# Editing an antibody Fv against a DUF1659 domain-containing protein

A lone lysine supplied the only positive charge at the site studied on a DUF1659 domain-containing protein from Eubacteriales. It sat in a loop near a partly hydrophobic helix. All structures and binding outcomes described here were predicted by computer, not measured.

Target: MPVQAMGETSRIRLQFVESRDQEGKEKLSSRSYSNLKPQADDQAVYNVAATIIGLQEKEAKTITRIDEKELVEE

Starting Fv: VH: QITLKESGPTLVKPTQTLTLTCTFSGFSLDTANVLLSWIRQPPGKALEWLASILYDIVLMNNPSLKSRLTVTKDTSKNQVVLTMTNMDPVDTATYYCARTLQLGPGVMLMDVWGQGTLVTVSS VL: DIQMTQSPSSLSTSVGDRVTITCRASQGISSSLAWYQQKPGKAPKLLIYAASSLQSGVASRFSGSGSGTDFTFTISSLQPEDVATYFCQQTRGLPFTFGQGTKLEIK

In silico complex, binder last:
Amino acid sequence: MPVQAMGETSRIRLQFVESRDQEGKEKLSSRSYSNLKPQADDQAVYNVAATIIGLQEKEAKTITRIDEKELVEE
Amino acid sequence: QITLKESGPTLVKPTQTLTLTCTFSGFSLDTANVLLSWIRQPPGKALEWLASILYDIVLMNNPSLKSRLTVTKDTSKNQVVLTMTNMDPVDTATYYCARTLQLGPGVMLMDVWGQGTLVTVSS
Amino acid sequence: DIQMTQSPSSLSTSVGDRVTITCRASQGISSSLAWYQQKPGKAPKLLIYAASSLQSGVASRFSGSGSGTDFTFTISSLQPEDVATYFCQQTRGLPFTFGQGTKLEIK
């Protein structure tokens, strides 16, 4: 029985710099944005993330795409 | 050439769920710099932004609205649907959908609006 | 949330007069501000974005200026068709917020 992927989901995780201590060490926070089309290419995902970053003042540290899928046997 | 139109009930009772549909033409929501926004205006009062959909991602106003709002999109029909649960008389307003463009960091504009639909919440 | 405060709340003046409306943000928003015109029973119409950029198809008598927290909207010579309510909107961050509006009338 061949295995296939089901239930594909994608989301964007953004890390933001919340603060820096006296020694310059960064404290980070994360926000996730769900319901991204699994078929969206990485450039489209990056551009969506850039739009979201531009709607707030915190410094963005990372832009991460997270893809998940369930592997099932038919 | 670009149009948006709100449709749905004009009268709802308190506690009922409101469903409004924005039907649009002349542009696509499958781009990273175009949003569709829902805005309401109670009679004689300021405009209030409710939510926007950016690509597939929904951005919402404050936590109390977040628990009541659902925004979904159907690109095959050029429609975006707003659902708002537990309606109250204070939610009486004209509801608009509008195209929102991001032209650069911090440069956003709502350049085309639907005509609006008045929703009255009354027992 | 960024609060937008407009003044005056209403204004009555004569055709041909210069009209000035101000909008103040509760925190700095750089130039991320739009101005809208709304006539009774109609949807808002975008006039100005990015504080001073005139939207295509909008008459040149309308202008905007300002940066940071203090912004000004001007009609250089009031026309009869300019009777409306005018709103500012900040676009720096979510939630997007609007001023309460300035109702403009002719004497």

Binder residues are marked HC (heavy chain) or LC (light chain), and unmarked residues belong to the target. Numbering is sequential along each chain. Each mutant was built on the current lead, initially the starting Fv.

## Mutant 1

The edits were HC Tyr55 to Phe, LC Thr91 to Val and LC Phe96 to Tyr. In CDR-H2, HC Tyr55 had rested against Leu36, Ala40 and Val48. In CDR-L3, LC Phe96 had contacted Leu55, which LC Thr91 grazed. Predicted binding was lower, and the edits were dropped.

HC Phe55 retained only Val48, LC Val91 made no stable contact, and LC Tyr96 hydrogen-bonded to the Leu55 backbone. HC Asp56 let go of Lys37, possibly contributing to the decline.

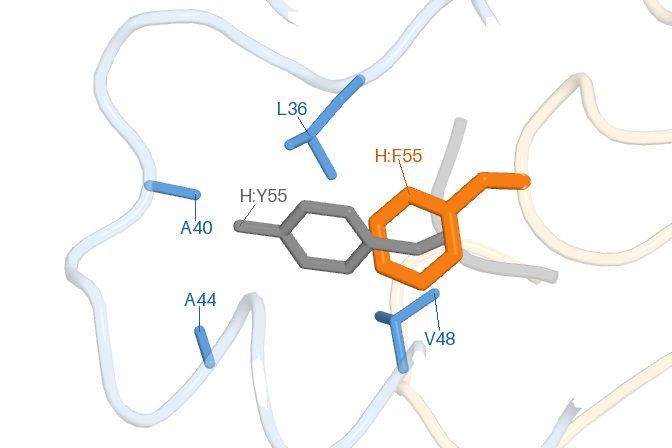
HC Tyr55 to Phe, with the old side chain gray, the new one orange, and target Leu36, Ala40, Ala44 and Val48 blue. These views use one predicted model apiece and draw its polar contacts as dashes; the description keeps to bonds found in a majority of the models.

## Mutant 2

LC Gly93 to Ser changed a CDR-L3 residue that had brushed Leu55. Predicted affinity improved, and this mutant became the current lead.

The serine lay against Gln56, while HC Asp56 gained a salt bridge to Lys37. Either contact could explain the benefit.

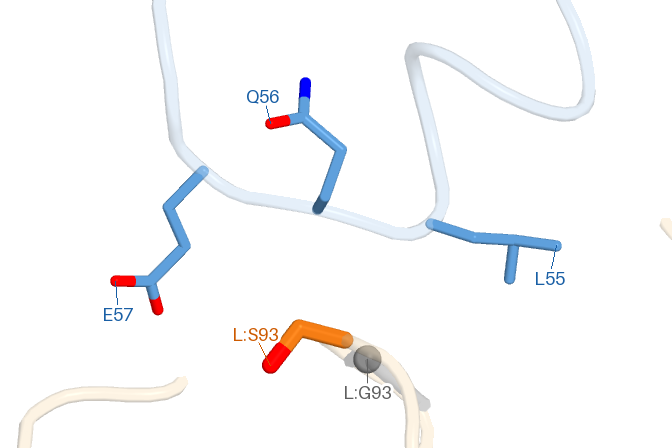
LC Gly93 to Ser, with Leu55, Gln56 and Glu57.

## Mutant 3

HC Leu54 to Phe enlarged a CDR-H2 side chain seated against the helix at Val48, Thr51 and Ile52. Relative to the current lead, it sharply lowered predicted affinity and was discarded.

The complex could not be modelled reliably. A rigid ring may have been too bulky for this spot.

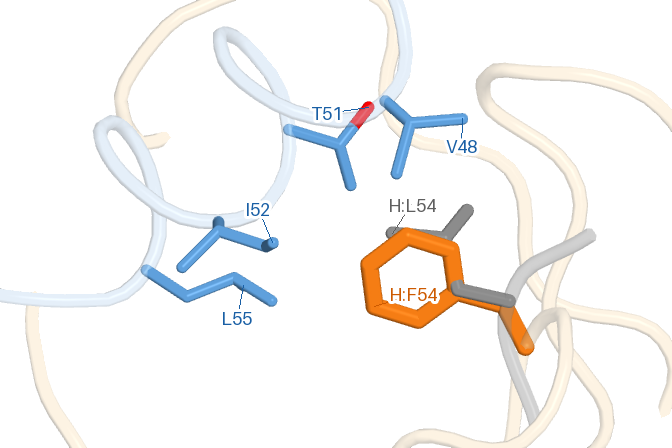
HC Leu54 to Phe, with Val48, Thr51, Ile52 and Leu55.

## Mutant 4

This mutant combined HC Met108 to Ile (CDR-H3), LC Gln27 to Lys (CDR-L1) and LC Leu94 to Ile (CDR-L3). The methionine and leucine had contacted Leu55, and the glutamine had hydrogen-bonded to Glu57. The mutant was a comparable predicted hit to the current lead and was not adopted.

HC Ile108 still touched Leu55, LC Ile94 kept only its backbone hydrogen bond there, and LC Lys27 formed a salt bridge with Glu57. Gains and losses may have cancelled.

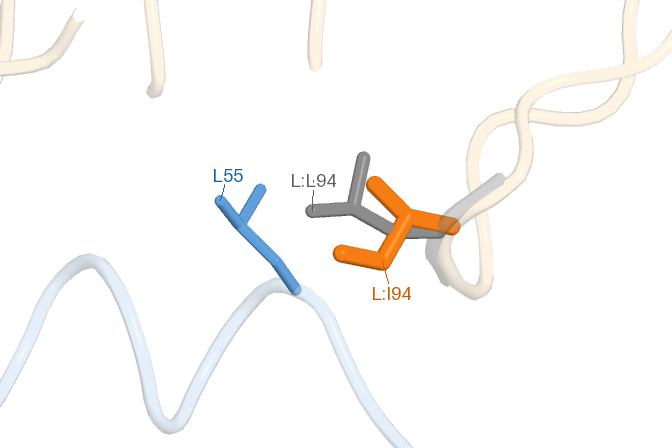
LC Leu94 to Ile, beside Leu55.

## Mutant 5

HC Leu59 to Gly (CDR-H2), LC Thr91 to Ser and LC Ser93 to Asn replaced residues touching Tyr33, Leu55 (faintly) and Gln56, respectively. Computed binding was far lower, so the current lead stood.

No dependable pose emerged. Losing the hydrophobic cover on Tyr33 was one plausible cause, although no edit was isolated.

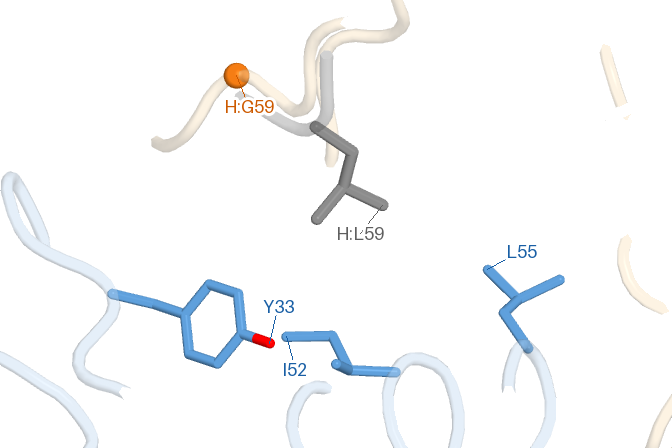
HC Leu59 to Gly, overlaid on the earlier design's pose, with Tyr33, Ile52 and Leu55.

## Mutant 6

The edits were HC Tyr55 to Ile, HC Asp56 to Glu and LC Arg92 to Lys. The tyrosine had contacted Leu36, Ala40 and Val48, the aspartate Leu36 and Lys37, and the arginine the Gln56 backbone. Predicted affinity was greatly reduced, and none was kept.

HC Ile55 skimmed Val48, LC Lys92 met Glu57, and HC Glu56 lay against Asn35. The Lys37 salt bridge vanished despite the conserved charge, suggesting that side-chain length mattered.

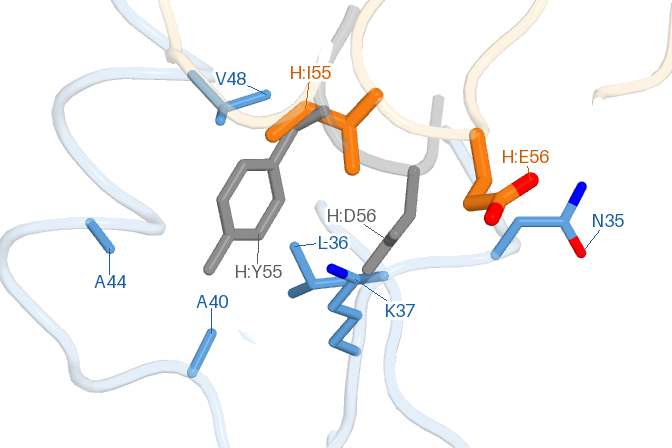
HC Asp56 to Glu and HC Tyr55 to Ile, with Asn35, Leu36, Lys37 and Val48.

## Mutant 7

LC Ser31 to Asn altered a CDR-L1 residue with no lasting target contact. It kept predicted affinity at the current lead's level and was not retained.

The asparagine also stayed clear of the target, which probably explained the tolerance.

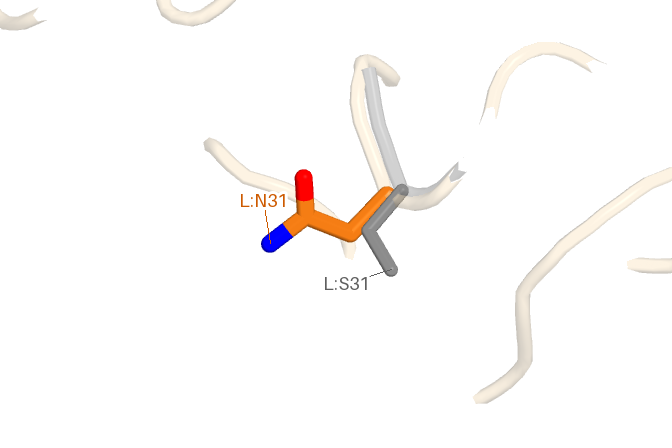
LC Ser31 to Asn, with no target residue near enough to draw.

## Mutant 8

HC Asp56 to Gly accompanied LC Leu94 to Val and LC Phe96 to Tyr. The aspartate had engaged Leu36 and Lys37, and both LC residues had pressed against Leu55. This was a weaker predicted hit than the current lead and was set aside.

LC Val94 kept only its backbone bond to Leu55, while LC Tyr96 touched that residue and hydrogen-bonded to its backbone. HC Gly56 merely grazed Ser34 and Asn35, and the lost salt bridge likely contributed.

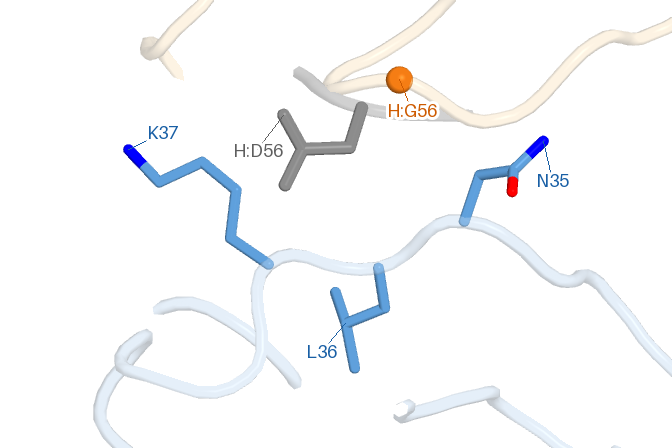
HC Asp56 to Gly, with Asn35, Leu36 and Lys37.

## Mutant 9

HC Asp56 to His alone replaced the residue that touched Leu36 and held Lys37 by both charge and backbone. Predicted binding was lower, so the aspartate stayed.

Histidine rested against Asn35 and Lys37 without either polar bond, suggesting that simple contact could not substitute for a carboxylate.

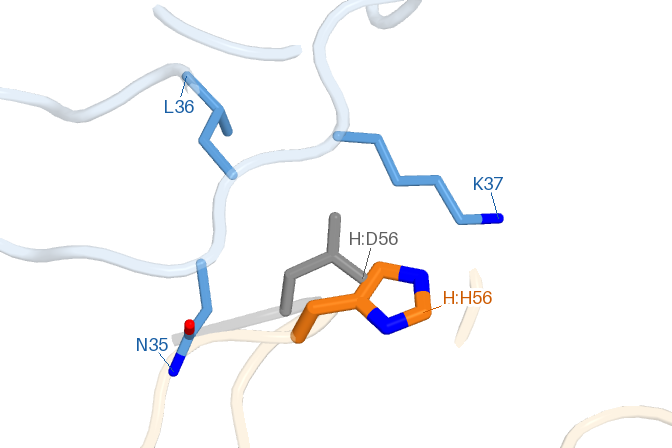
HC Asp56 to His, with Asn35, Leu36 and Lys37.

## Mutant 10

HC Tyr55 to Gln came with HC Thr100 to Val and HC Met108 to Asn, both in CDR-H3. The tyrosine had contacted Leu36, Ala40 and Val48, the methionine Leu55, and the threonine nothing consistently. Predicted affinity improved, and all three edits entered the current lead.

HC Gln55 only brushed Val48, HC Asn108 grazed Gly54 and Leu55, and HC Val100 remained unengaged. HC Asp56 lost Leu36 and the Lys37 backbone but kept its salt bridge. HC Gln102 shifted its Thr51 hydrogen bond to the backbone, and HC Gly106 gained a backbone bond with Gly54. CDR-H3 may have settled better against the helix, although that last bond also appeared in poorer mutants.

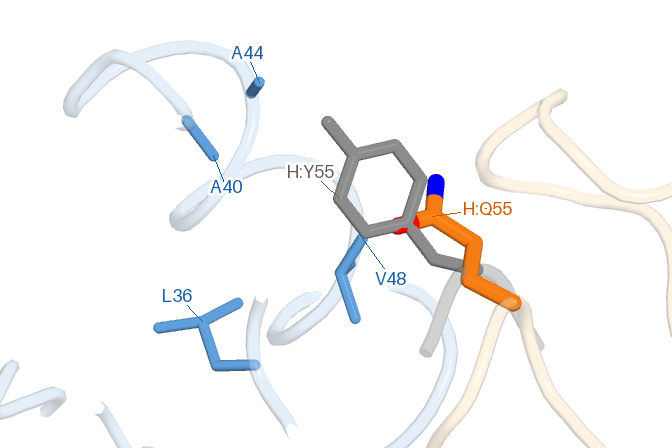
HC Tyr55 to Gln, with Leu36, Ala40, Ala44 and Val48.

## Mutant 11

LC Arg92 to Lys replaced the CDR-L3 hydrogen-bond donor to the Gln56 backbone. Modelled affinity stayed at baseline, and the current lead kept its arginine.

Lysine only skimmed Gly54, Leu55 and Gln56, so the lost bond apparently mattered little.

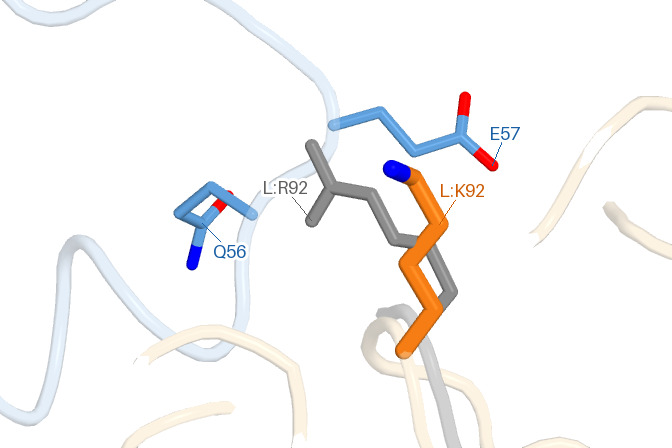
LC Arg92 to Lys, with Gln56 and Glu57.

## Mutant 12

The edits were HC Asp30 to Ser (CDR-H1), HC Leu59 to Ile and HC Pro105 to Gly (CDR-H3). The old residues had, respectively, salt-bridged Lys37, leaned on Tyr33 and grazed Gly54. The mutant was a weaker predicted hit than the current lead and was dropped.

HC Ser30 and HC Gly105 made no stable contacts, HC Ile59 shifted to Ile52, and HC Gly106 lost its Gly54 bond. Any of these changes might have been responsible.

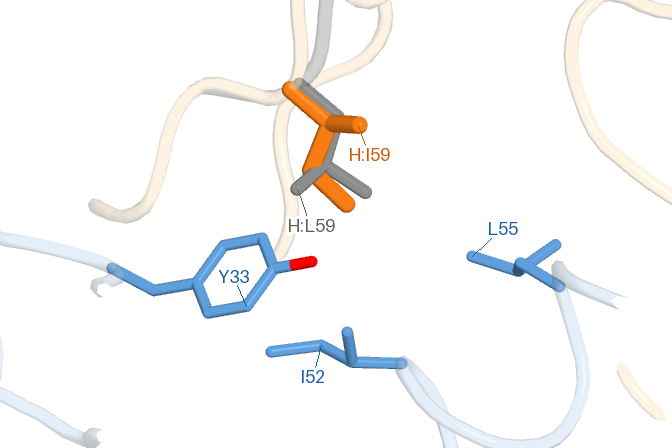
HC Leu59 to Ile, with Tyr33, Ile52 and Leu55.

## Mutant 13

HC Leu35 to Asp (CDR-H1) joined HC Asp56 to Glu and LC Phe96 to Tyr. The leucine and phenylalanine had contacted Leu55, and HC Asp56 had bonded to Asn35 and Lys37. Predicted binding was much lower, leaving the current lead in place.

The pose was too uncertain to interpret. Placing a charge beside hydrophobic Leu55 may have been costly.

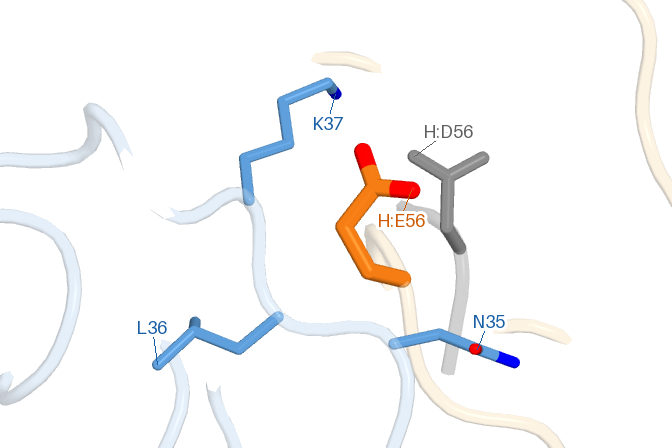
HC Asp56 to Glu, overlaid on the earlier design's pose, with Asn35, Leu36 and Lys37.

## Mutant 14

HC Ile57 to Thr changed a CDR-H2 residue lying against Tyr33. Computed affinity was steeply reduced, and the edit was rejected.

Threonine kept that contact and added a hydrogen bond to the Ser34 backbone, so the contacts did not explain the drop. Reduced hydrophobic burial was one possibility.

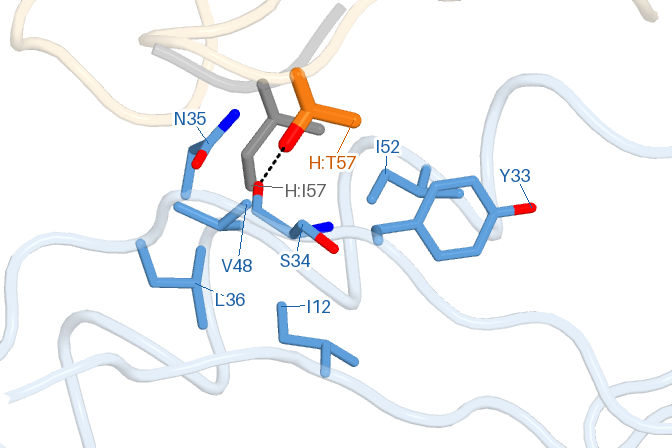
HC Ile57 to Thr, with Ile12, Tyr33, Ser34 and Ile52.

## Mutant 15

This mutant carried HC Asn33 to Gln (CDR-H1), HC Asp56 to Gln and LC Phe96 to Lys. The asparagine had grazed Thr51, the aspartate had bonded to Asn35 and Lys37, and the phenylalanine had contacted Leu55. The edits lowered predicted affinity from baseline and were discarded.

HC Gln33 brushed Asn47 and Thr51, HC Gln56 brushed Ser34 and Asn35, and LC Lys96 disengaged. Losing both a salt bridge and aromatic packing probably contributed.

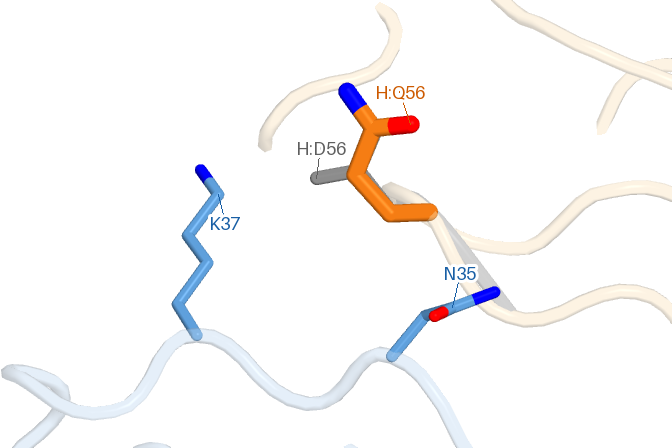
HC Asp56 to Gln, with Asn35 and Lys37.

## Mutant 16

HC Leu54 to Tyr replaced a side chain touching Val48 and Thr51. This was a far weaker predicted hit than the current lead and was not kept.

Tyrosine preserved both contacts and hydrogen-bonded to Thr51, but HC Ala32 lost its hold on Asn47, Val48 and Thr51. The ring may have pushed CDR-H1 off the helix, consistent with phenylalanine also being too large.

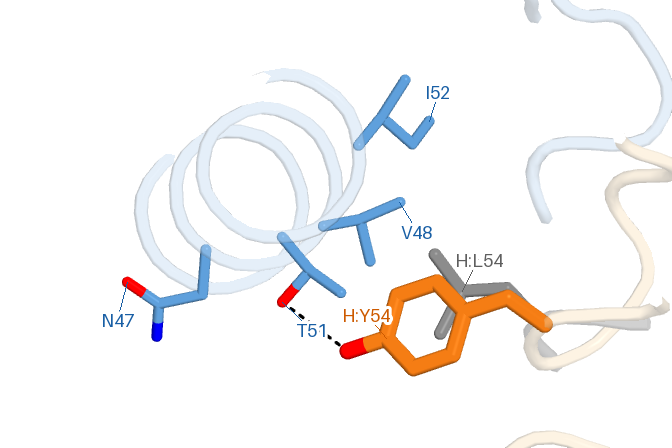
HC Leu54 to Tyr, with Asn47, Val48, Thr51 and Ile52.

## Mutant 17

LC Ile29 to Asn changed a CDR-L1 residue lacking consistent target contact. Predicted binding held steady, and the current lead was retained.

The asparagine likewise stayed off the target. HC Asn108 gained a hydrogen bond to the Gly54 backbone, apparently to little effect.

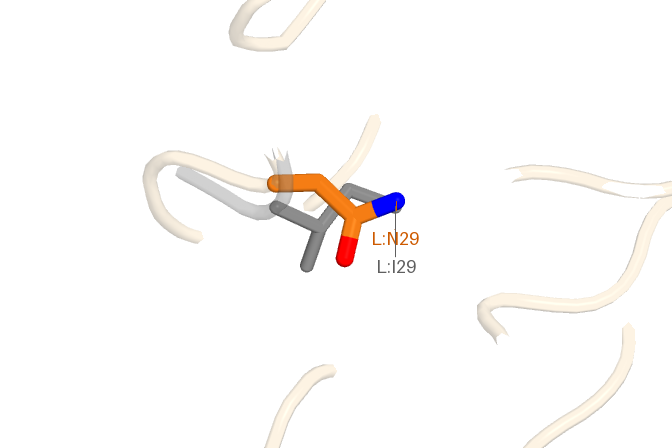
LC Ile29 to Asn, with no target residue within drawing range.

## The final design and the target's preferences

Mutant 10 was the best overall, carrying LC Gly93 to Ser, HC Tyr55 to Gln, HC Thr100 to Val and HC Met108 to Asn. Its predicted binding was far better than that of the starting Fv, with moderate confidence in the interface.

Final Fv: VH: QITLKESGPTLVKPTQTLTLTCTFSGFSLDTANVLLSWIRQPPGKALEWLASILQDIVLMNNPSLKSRLTVTKDTSKNQVVLTMTNMDPVDTATYYCARVLQLGPGVNLMDVWGQGTLVTVSS VL: DIQMTQSPSSLSTSVGDRVTITCRASQGISSSLAWYQQKPGKAPKLLIYAASSLQSGVASRFSGSGSGTDFTFTISSLQPEDVATYFCQQTRSLPFTFGQGTKLEIK

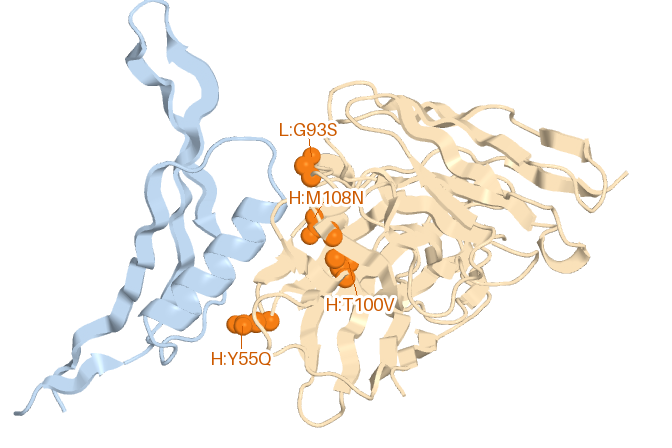
The final complex, with the target pale blue, the binder pale orange and side chains differing from the start as orange spheres.

The predictions favored short acidic side chains around Lys37, most clearly HC Asp56 and possibly HC Asp30. Along Tyr33 and the helix, they favored aliphatic HC Leu54 and HC Ile57, with room for HC Ala32 and weaker evidence for HC Leu59. Leu55 was met by hydrophobic HC Leu35, LC Leu94 and LC Phe96, none of which was edited alone. Small, polar LC Ser93 was preferred to glycine beside Gln56, while HC Gln102 and HC Gly106 supplied hydrogen bonds to the helix backbone.

The predictions disfavored aromatic rings in place of HC Leu54, threonine in place of HC Ile57, and every mutant that replaced HC Asp56. Less certainly, they also disfavored charged side chains in place of HC Leu35 or LC Phe96.